The target was a DUF3418 domain-containing protein from Mycobacterium, possibly a single domain of it: PPPAQTDAIADIRAQLNRLLPAGFVTATGPAHLADLNRYLLGIRRRLDGLPRAAQADRDRMQQVHAVRDAYDELVQNLPQPARATADVRDIARQIEELRVSLWAQQLGTPSPVSEQRIYRAIDAVRDRW

The starting design was a 63-residue minibinder: MLSASEKKKKFKKKYAKAKKKVEKVLKKISSGHHDDGDSDKDIKKLSKDLDELIEILSEQLKS

Structure prediction before any mutation:
């Protein structure tokens, strides 16, 4: 298979492993399920476009990976109690919303999302800890 | 008519089955276990299994 599709499928696999952890339909209720549904639809839209837009997919994937890498670095450097705070969890949620904005913008996002907003959220947590 | 508790149990069962299908196709793709270069078939299978999961979620959200 083309290398671009292989990379995209690996990225989707990693995303699905984060979205569909073992044994959890979470106790957070319908809002969480609604978000999950939108994220899965985003993946579906990405898969539909992949054969004809491999370079665009790579560009979008690189944007998300840069933000994800910065987020992972932040978490690795936080004390254990800080890793579970709402602010840190919200950054992960914003990264999923960024994916929706890049691959499935017509679904909408509940609030504005951008790389810049996510980097600012990362910086705010880092400065606090 | 199914009770709220029976509806949740049915949803969890359908969700778990659909999730396993997605996991199975992802595992097949990640192992490099190609059926001799037909990755297009595996991507179509992933898409189909995701559609099922999305439908199950959509039905749950309507209730």
């Amino acid at each position: 298979p083309p290398p671009a599709q292989t990379d995209a499928i690996a990225d989707i696999r990693a995303q699905l492993n984060r979205l569909l952890p073992a044994g959890f339909v979470t106790a957070t209720g319908p809002a969480h399920l609604a978000d999950l549904n939108r994220y899965l639809l985003g993946i579906r839209r990405r898969l539909d476009g992949l054969p004809r837009a491999a370079q665009a997919d790579r560009d979008r994937m690189q944007q998300v990976h840069a933000v994800r890498d910065a987020y992972d670095e932040l978490v690795q450097n936080l004390p254990q109690p800080a890793r579970a705070t709402a602010d840190v969890r919200d950054i992960a949620r914003q990264i999923e919303e960024l994916r929706v904005s890049l691959w499935a913008q017509q679904l909408g996002t509940p609030s504005p999302v951008s790389e810049q907003r996510i980097y600012r959220a990362i910086d705010a947590v880092r400065d606090r800890w | 008519m199914l009770s709220a508790s029976e509806k949740k149990k049915k949803f969890k069962k359908k969700y778990a089955k659909a999730k396993k299908k997605v996991e199975k196709v992802l595992k097949k793709i990640s192992s490099g276990h190609h059926d001799d270069g037909d990755s297009d078939k595996d991507i179509k299978k992933l898409s189909k299994d995701l559609d099922e999961l999305i439908e199950i979620l959509s039905e749950q959200l309507k209730s």

The site was a largely helical surface where the target's Ile9, Leu16, Leu20, Leu33, Leu36, Leu40, Leu41 and Leu47 offered hydrophobic packing, alongside polar Arg13, Asn37 and Arg44. The binder laid two helices across it, the first reaching Arg13 and Leu20, the second running past Arg44 and Asn37. Nothing here was measured: the structures were predicted, and each effect on binding was judged from the modelled interface.

The first mutant combined L26R, S47A and L57A, and predicted affinity fell. The binder's Arg26 left the target's Arg13 and Leu16 for Leu20, Ala47 lost the hydrogen bond to target Arg44, and Ala57 no longer reached target Leu36. Thinner hydrophobic packing was a plausible cause, though no edit could be singled out.

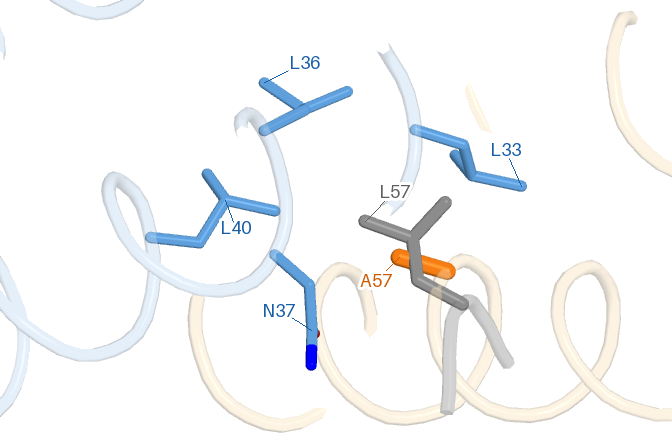
L57A beside target Leu36 and Asn37, with the old side chain gray, the new one orange and target residues blue. Here and below, any dashes link polar atoms that lie close in one sampled model; the text counts only contacts that most of the models share.

K19W with S47E scored far below the working design, still the starting sequence. On helix 1, Trp19 added packing against target Leu16 but gave up the lysine's hydrogen bond to the backbone of target Pro21. On helix 2, Glu47 sat near the target's Asp48, where like charges probably repelled.

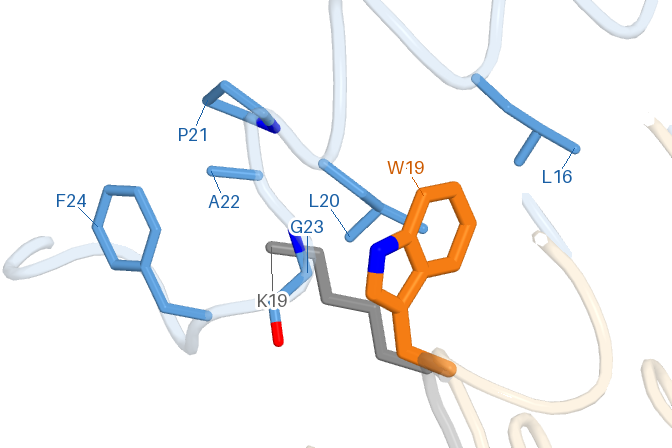
K19W near target Leu16, Leu20 and Pro21.

Pairing S39D with I54P was predicted to be severely damaging. No reliable binding arrangement emerged. The binder's Ser39 had touched target Pro1, and its Ile54 had packed against target Leu40, Leu41 and Arg44. Proline lacks a backbone NH and may have disrupted helix 2.

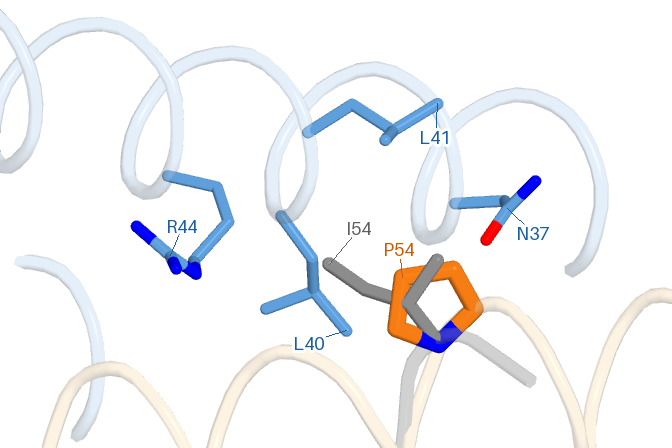
I54P laid onto the earlier design's pose, by target Leu40, Leu41 and Arg44.

The F11Y and S39N mutant came out far behind in the prediction. Where Phe11 had rested on target Leu33, the more polar tyrosine only grazed it and Phe24, while Asn39 found no lasting partner. Binder Leu26 and Ile43 also lost target Leu16 and Ile9, respectively, but these modest changes did not clearly explain so large a drop.

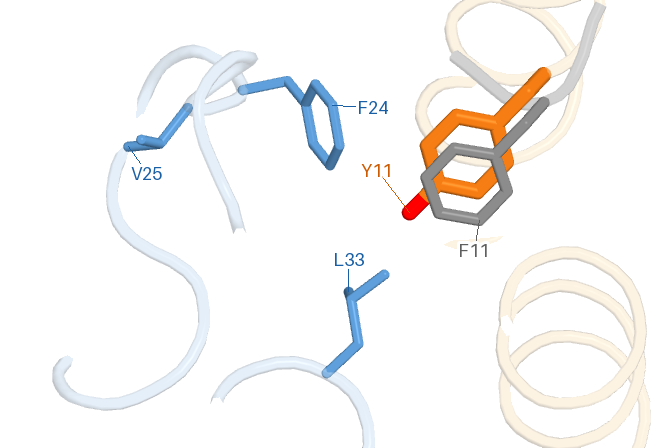
F11Y near target Phe24 and Leu33.

S39D and L50R together were expected to reduce affinity sharply. The model could not place this binder with confidence. Its Leu50 had lain against target Leu16 and Arg44, so arginine presumably brought a charge into greasy surroundings, beside another positive charge.

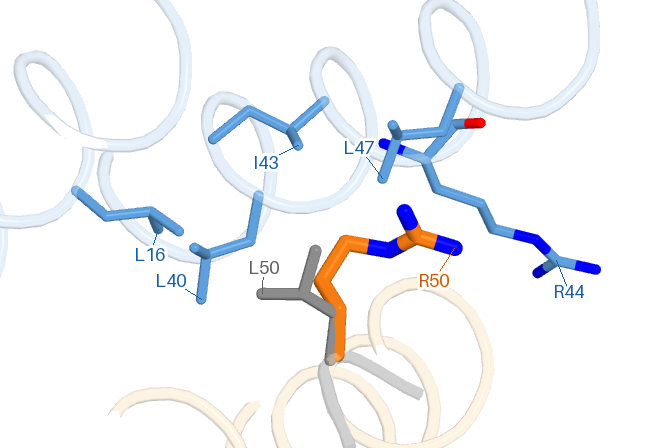
L50R among target Leu16, Leu40 and Arg44.

With L26Y, S30A and I43Q, predicted affinity fell steeply. The contacts offered little explanation: Tyr26 kept target Arg13 and Leu16 and added a hydrogen bond to Asn17, Ala30 still met target Arg13, and Gln43 still met target Ile9. Setting a polar amide against that isoleucine may have been costly.

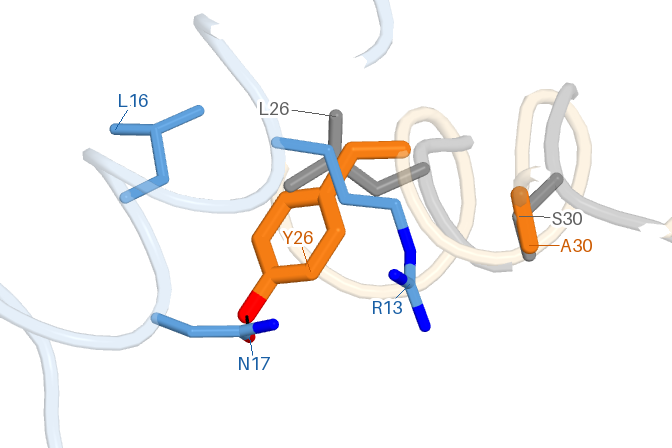
L26Y and S30A facing target Arg13, Leu16 and Asn17.

K19L plus L53W also scored far below the working design. Leu19 could not make the lysine's hydrogen bond to target Pro21 and only brushed target Leu20. Trp53 kept target Leu20 and Leu40 and reached Leu16, which binder Leu50 lost, suggesting that the big ring displaced existing packing.

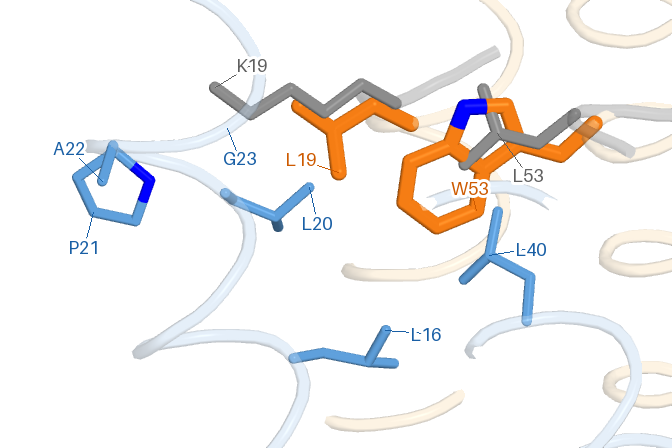
L53W and K19L around target Leu16, Leu20, Pro21 and Leu40.

The next mutant, L46M with S47W, was predicted to be highly damaging. Its placement on the target was uncertain. Binder Leu46 had packed against target Leu47, and Ser47 had lain against target Arg44, where there may have been too little room for tryptophan.

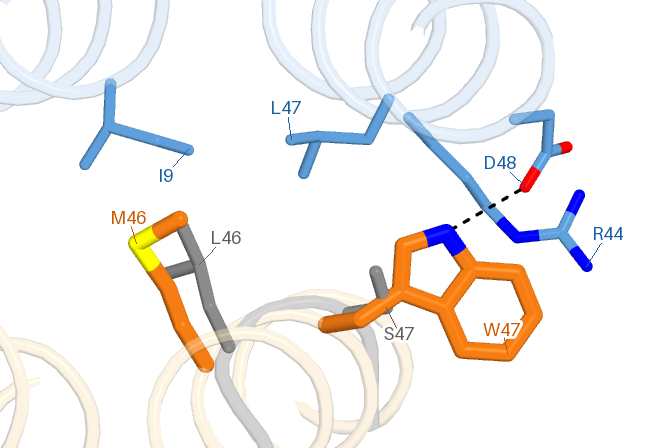
S47W and L46M near target Arg44, Leu47 and Asp48.

F11Y, K19Y and I43V came out far behind in the prediction. The original side chains had engaged the target's Leu33, Leu20 and Pro21, and Ile9, respectively. With no trustworthy model of the new complex, the loss could not be traced to any of them.

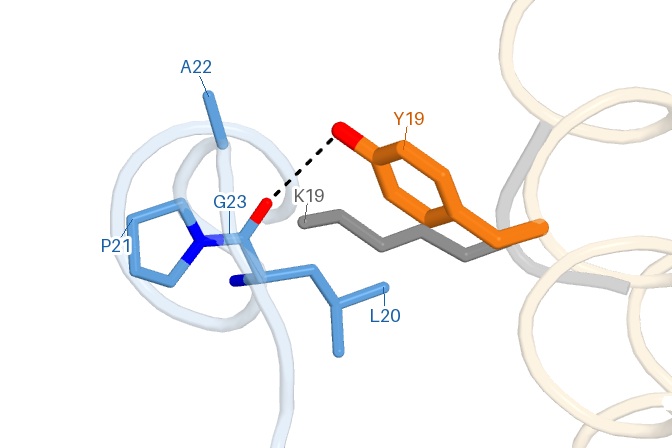
K19Y beside target Leu20 and Pro21.

Predicted affinity dropped heavily for S47D with I54W. Again the binder found no convincing position. Asp47 might have suited target Arg44, but it also brought negative charge toward target Asp48, and Trp54 was possibly too bulky for the isoleucine's place against target Leu40 and Leu41.

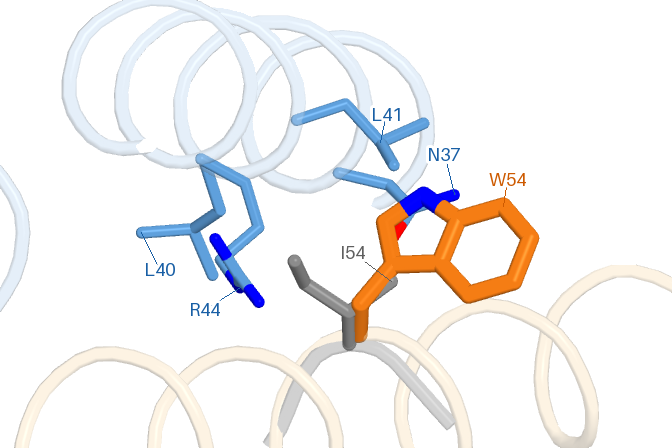
I54W laid onto the earlier design's pose, by target Leu40, Leu41 and Arg44.

Combining F11W and L53H was expected to reduce affinity greatly. The modelled complex was too uncertain to read. Tryptophan enlarged the ring that had met target Leu33, while histidine put a polar group where leucine had met target Leu20 and Leu40; either could have spoiled the fit.

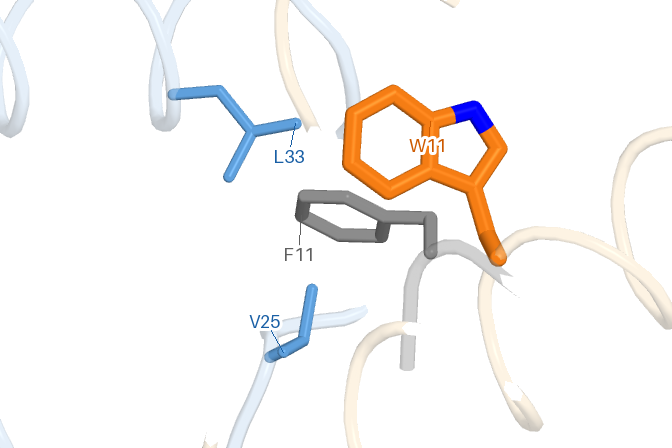
F11W laid onto the earlier design's pose, near target Val25 and Leu33.

L46K with L61R scored far below the working design. No dependable pose was found. Binder Leu46 had covered target Leu47, and Leu61 had covered target Leu33, Ala34 and Asn37, so both edits put charge on largely nonpolar patches, a likely penalty.

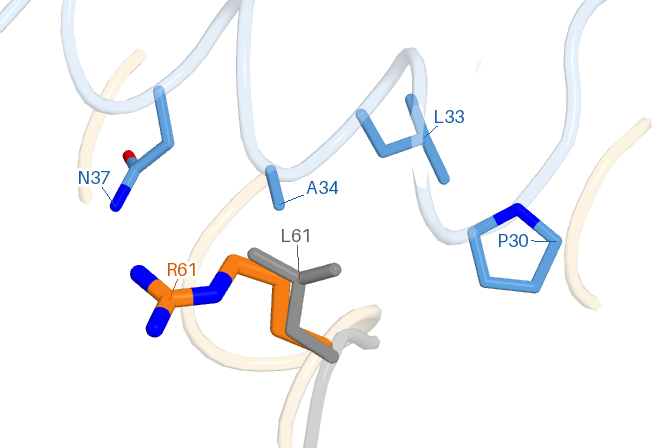
L61R near target Leu33, Ala34 and Asn37.

E23F with L57I was predicted to be advantageous, and this mutant became the working design. On helix 1, Glu23 had hardly reached target Leu20, whereas phenylalanine packed against Leu16, Asn17 and Leu20. On helix 2, Ile57 kept target Leu36 and Asn37 and added Leu33. Binder Ser30 now hydrogen-bonded to target Arg13. The broader hydrophobic coverage probably outweighed binder Leu26 and Ile43 losing target Leu16 and Ile9, though the edits were not tested separately.

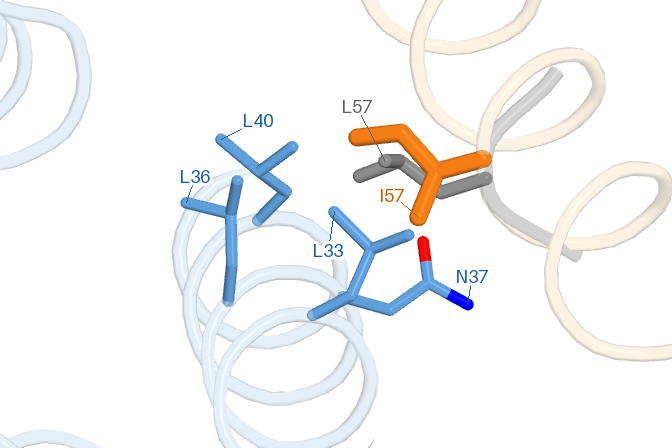
L57I among target Leu33, Leu36 and Asn37.

On this background, F11M and L50Y made predicted affinity fall sharply. Phe11 had been packing against target Phe24, Val25 and Leu33, but methionine held none of them steadily. Tyr50 made fuller contact than leucine, including a hydrogen bond to the backbone of target Leu40, yet binder Phe23, Ser47 and Leu53 each lost packing. The ring may have crowded its neighbors.

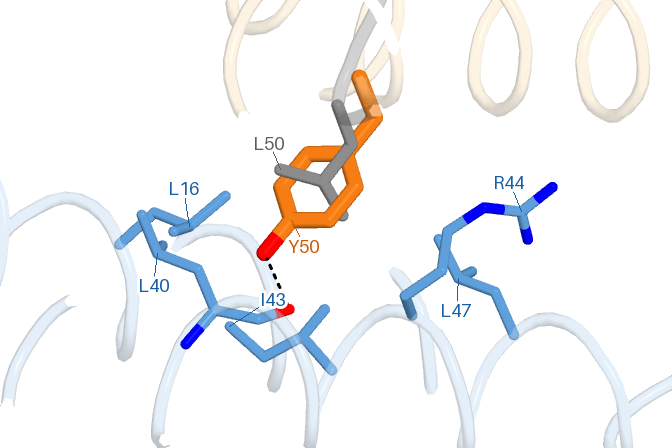
L50Y among target Leu16, Leu40, Ile43 and Arg44.

The K8Y, L46R and I54M mutant came out far behind in the prediction. It could not be placed reliably. Binder Lys8 had only skimmed target Thr26, so likelier culprits were the charge facing target Leu47 and the flexible methionine replacing isoleucine against target Leu40 and Leu41.

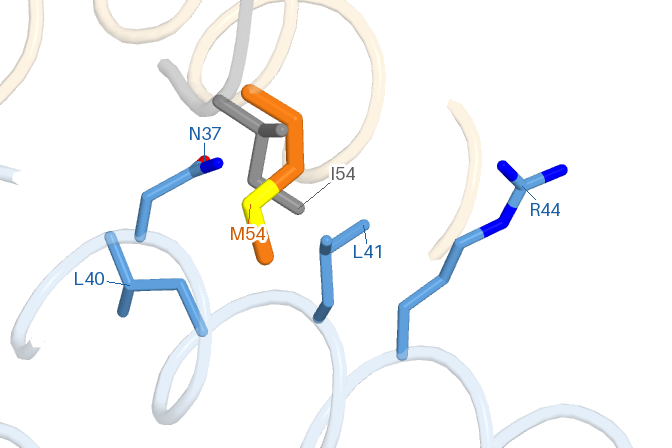
I54M near target Leu40, Leu41 and Arg44.

K12W together with V22W was expected to reduce affinity substantially. Both helix 1 positions had been marginal contacts; now Trp12 packed against target Ala22, and Trp22 against target Ile12 and Leu16. The binder shifted, however, perhaps to accommodate the bulk. Its Phe11 lost target Leu33, and its Tyr15 lost target Phe24 and Val25.

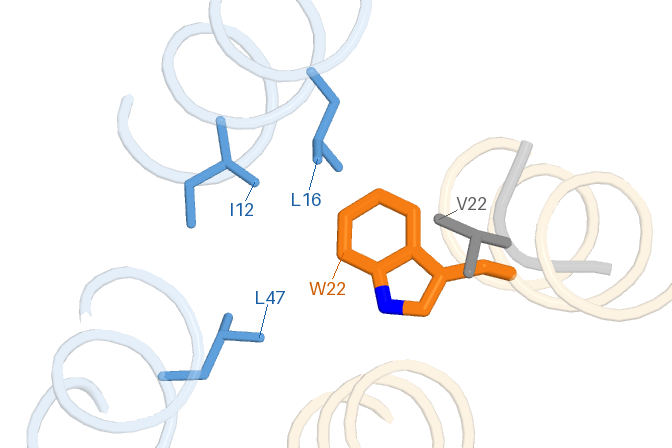
V22W near target Ile12 and Leu16.

I29L with S30T scored above the working design and replaced it. Leu29 packed against target Ile9, as isoleucine had. Thr30 kept the serine's hydrogen bond to target Arg13 and added packing on Ile9 and Arg13. Its extra methyl group could explain the gain, although leucine may also have suited helix 1 better.

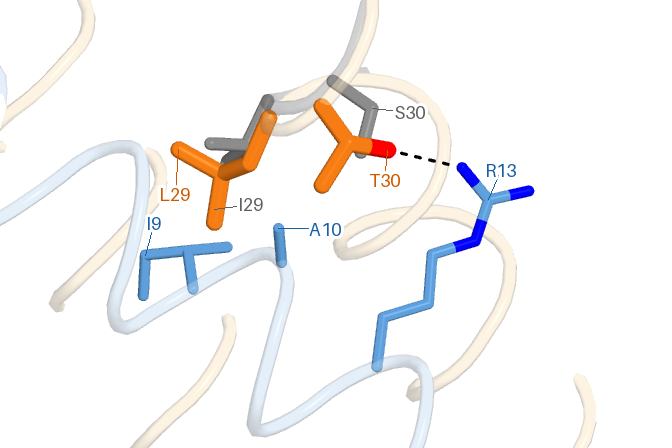
S30T and I29L facing target Ile9 and Arg13.

K12I and L61A were predicted to be tolerated, with essentially no change, and were not carried forward. Ile12 traded target Phe24 for Val25, while Ala61 kept target Leu33 but lost Pro30, Ala34 and Asn37. Other contacts rearranged, with binder Lys8 gaining a backbone hydrogen bond to target Thr26 and binder Lys19 losing its bond to Pro21, so gains and losses may have cancelled.

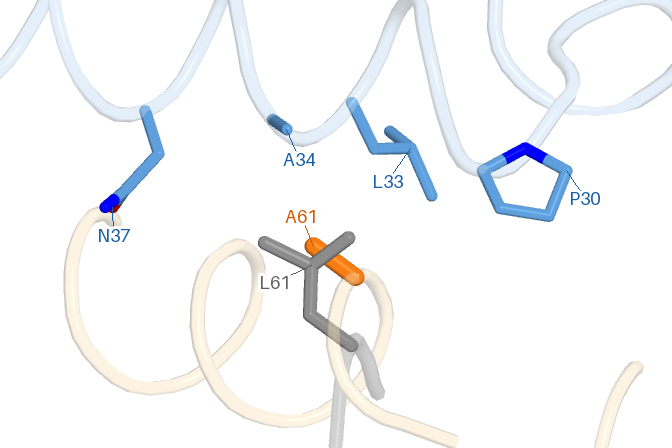
L61A near target Pro30, Leu33, Ala34 and Asn37.

With H34L, S39F and S47A, predicted affinity rose, and the edits were kept. Ser39 had by then no steady partner, but phenylalanine packed against the target's Pro1, Gln5 and Thr6, and binder Ile43 regained target Ile9. Leu34, in the binder's loop, only grazed target Pro1. Ala47 still lay against target Arg44, without the hydrogen bond. The ring's new packing seemed the likeliest contributor, although it was not isolated.

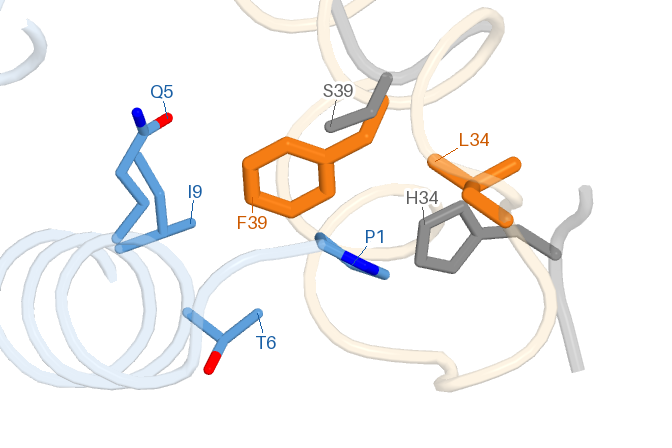
S39F and H34L near target Pro1, Gln5 and Thr6.

That mutant was the best overall, carrying E23F, I29L, S30T, H34L, S39F, S47A and L57I, and it scored far above the start with a confidently predicted interface: MLSASEKKKKFKKKYAKAKKKVFKVLKKLTSGHLDDGDFDKDIKKLAKDLDELIEIISEQLKS

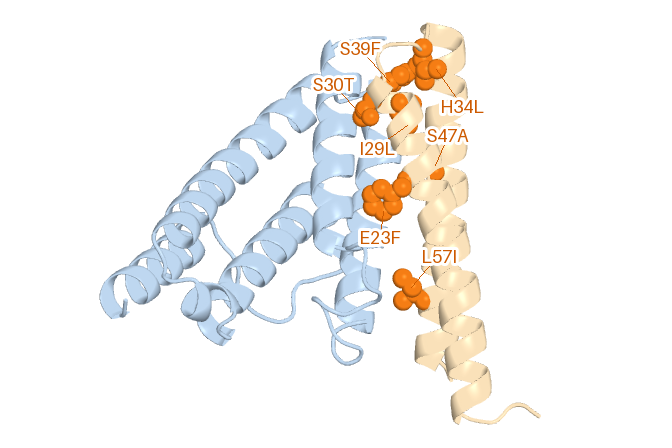
The final complex, with the target pale blue, the binder pale orange and side chains that differ from the start as orange spheres.

For this target, the predictions favored hydrophobic coverage from both helices, with the caveat that every edit was tested in combination. On helix 1, that meant binder Phe11 against target Leu33, Phe23 over target Leu16 and Leu20, and Leu29 and Thr30 at target Ile9. On helix 2, it meant binder Phe39 at the target's N-terminus, a small residue at 47, and leucine or isoleucine at 43, 46, 50, 53, 54 and 57, along the surface formed by target Ile9, Leu47, Leu40, Leu41 and Leu36. Binder position 61 appeared more forgiving of a smaller side chain.

The favored design also kept polar links from binder Lys19 to the target backbone at Leu20 and Pro21, from Thr30 to target Arg13, and from Ser58 to target Asn37, plus a salt bridge from Asp51 to target Arg44. The predictions went against mutants with positive charge at binder positions 26, 46, 50 or 61, an acid at 47, proline within helix 2, or large rings at 22, 47, 50, 53 or 54. They favored added bulk where a position had been making little contact and the neighboring packing largely survived.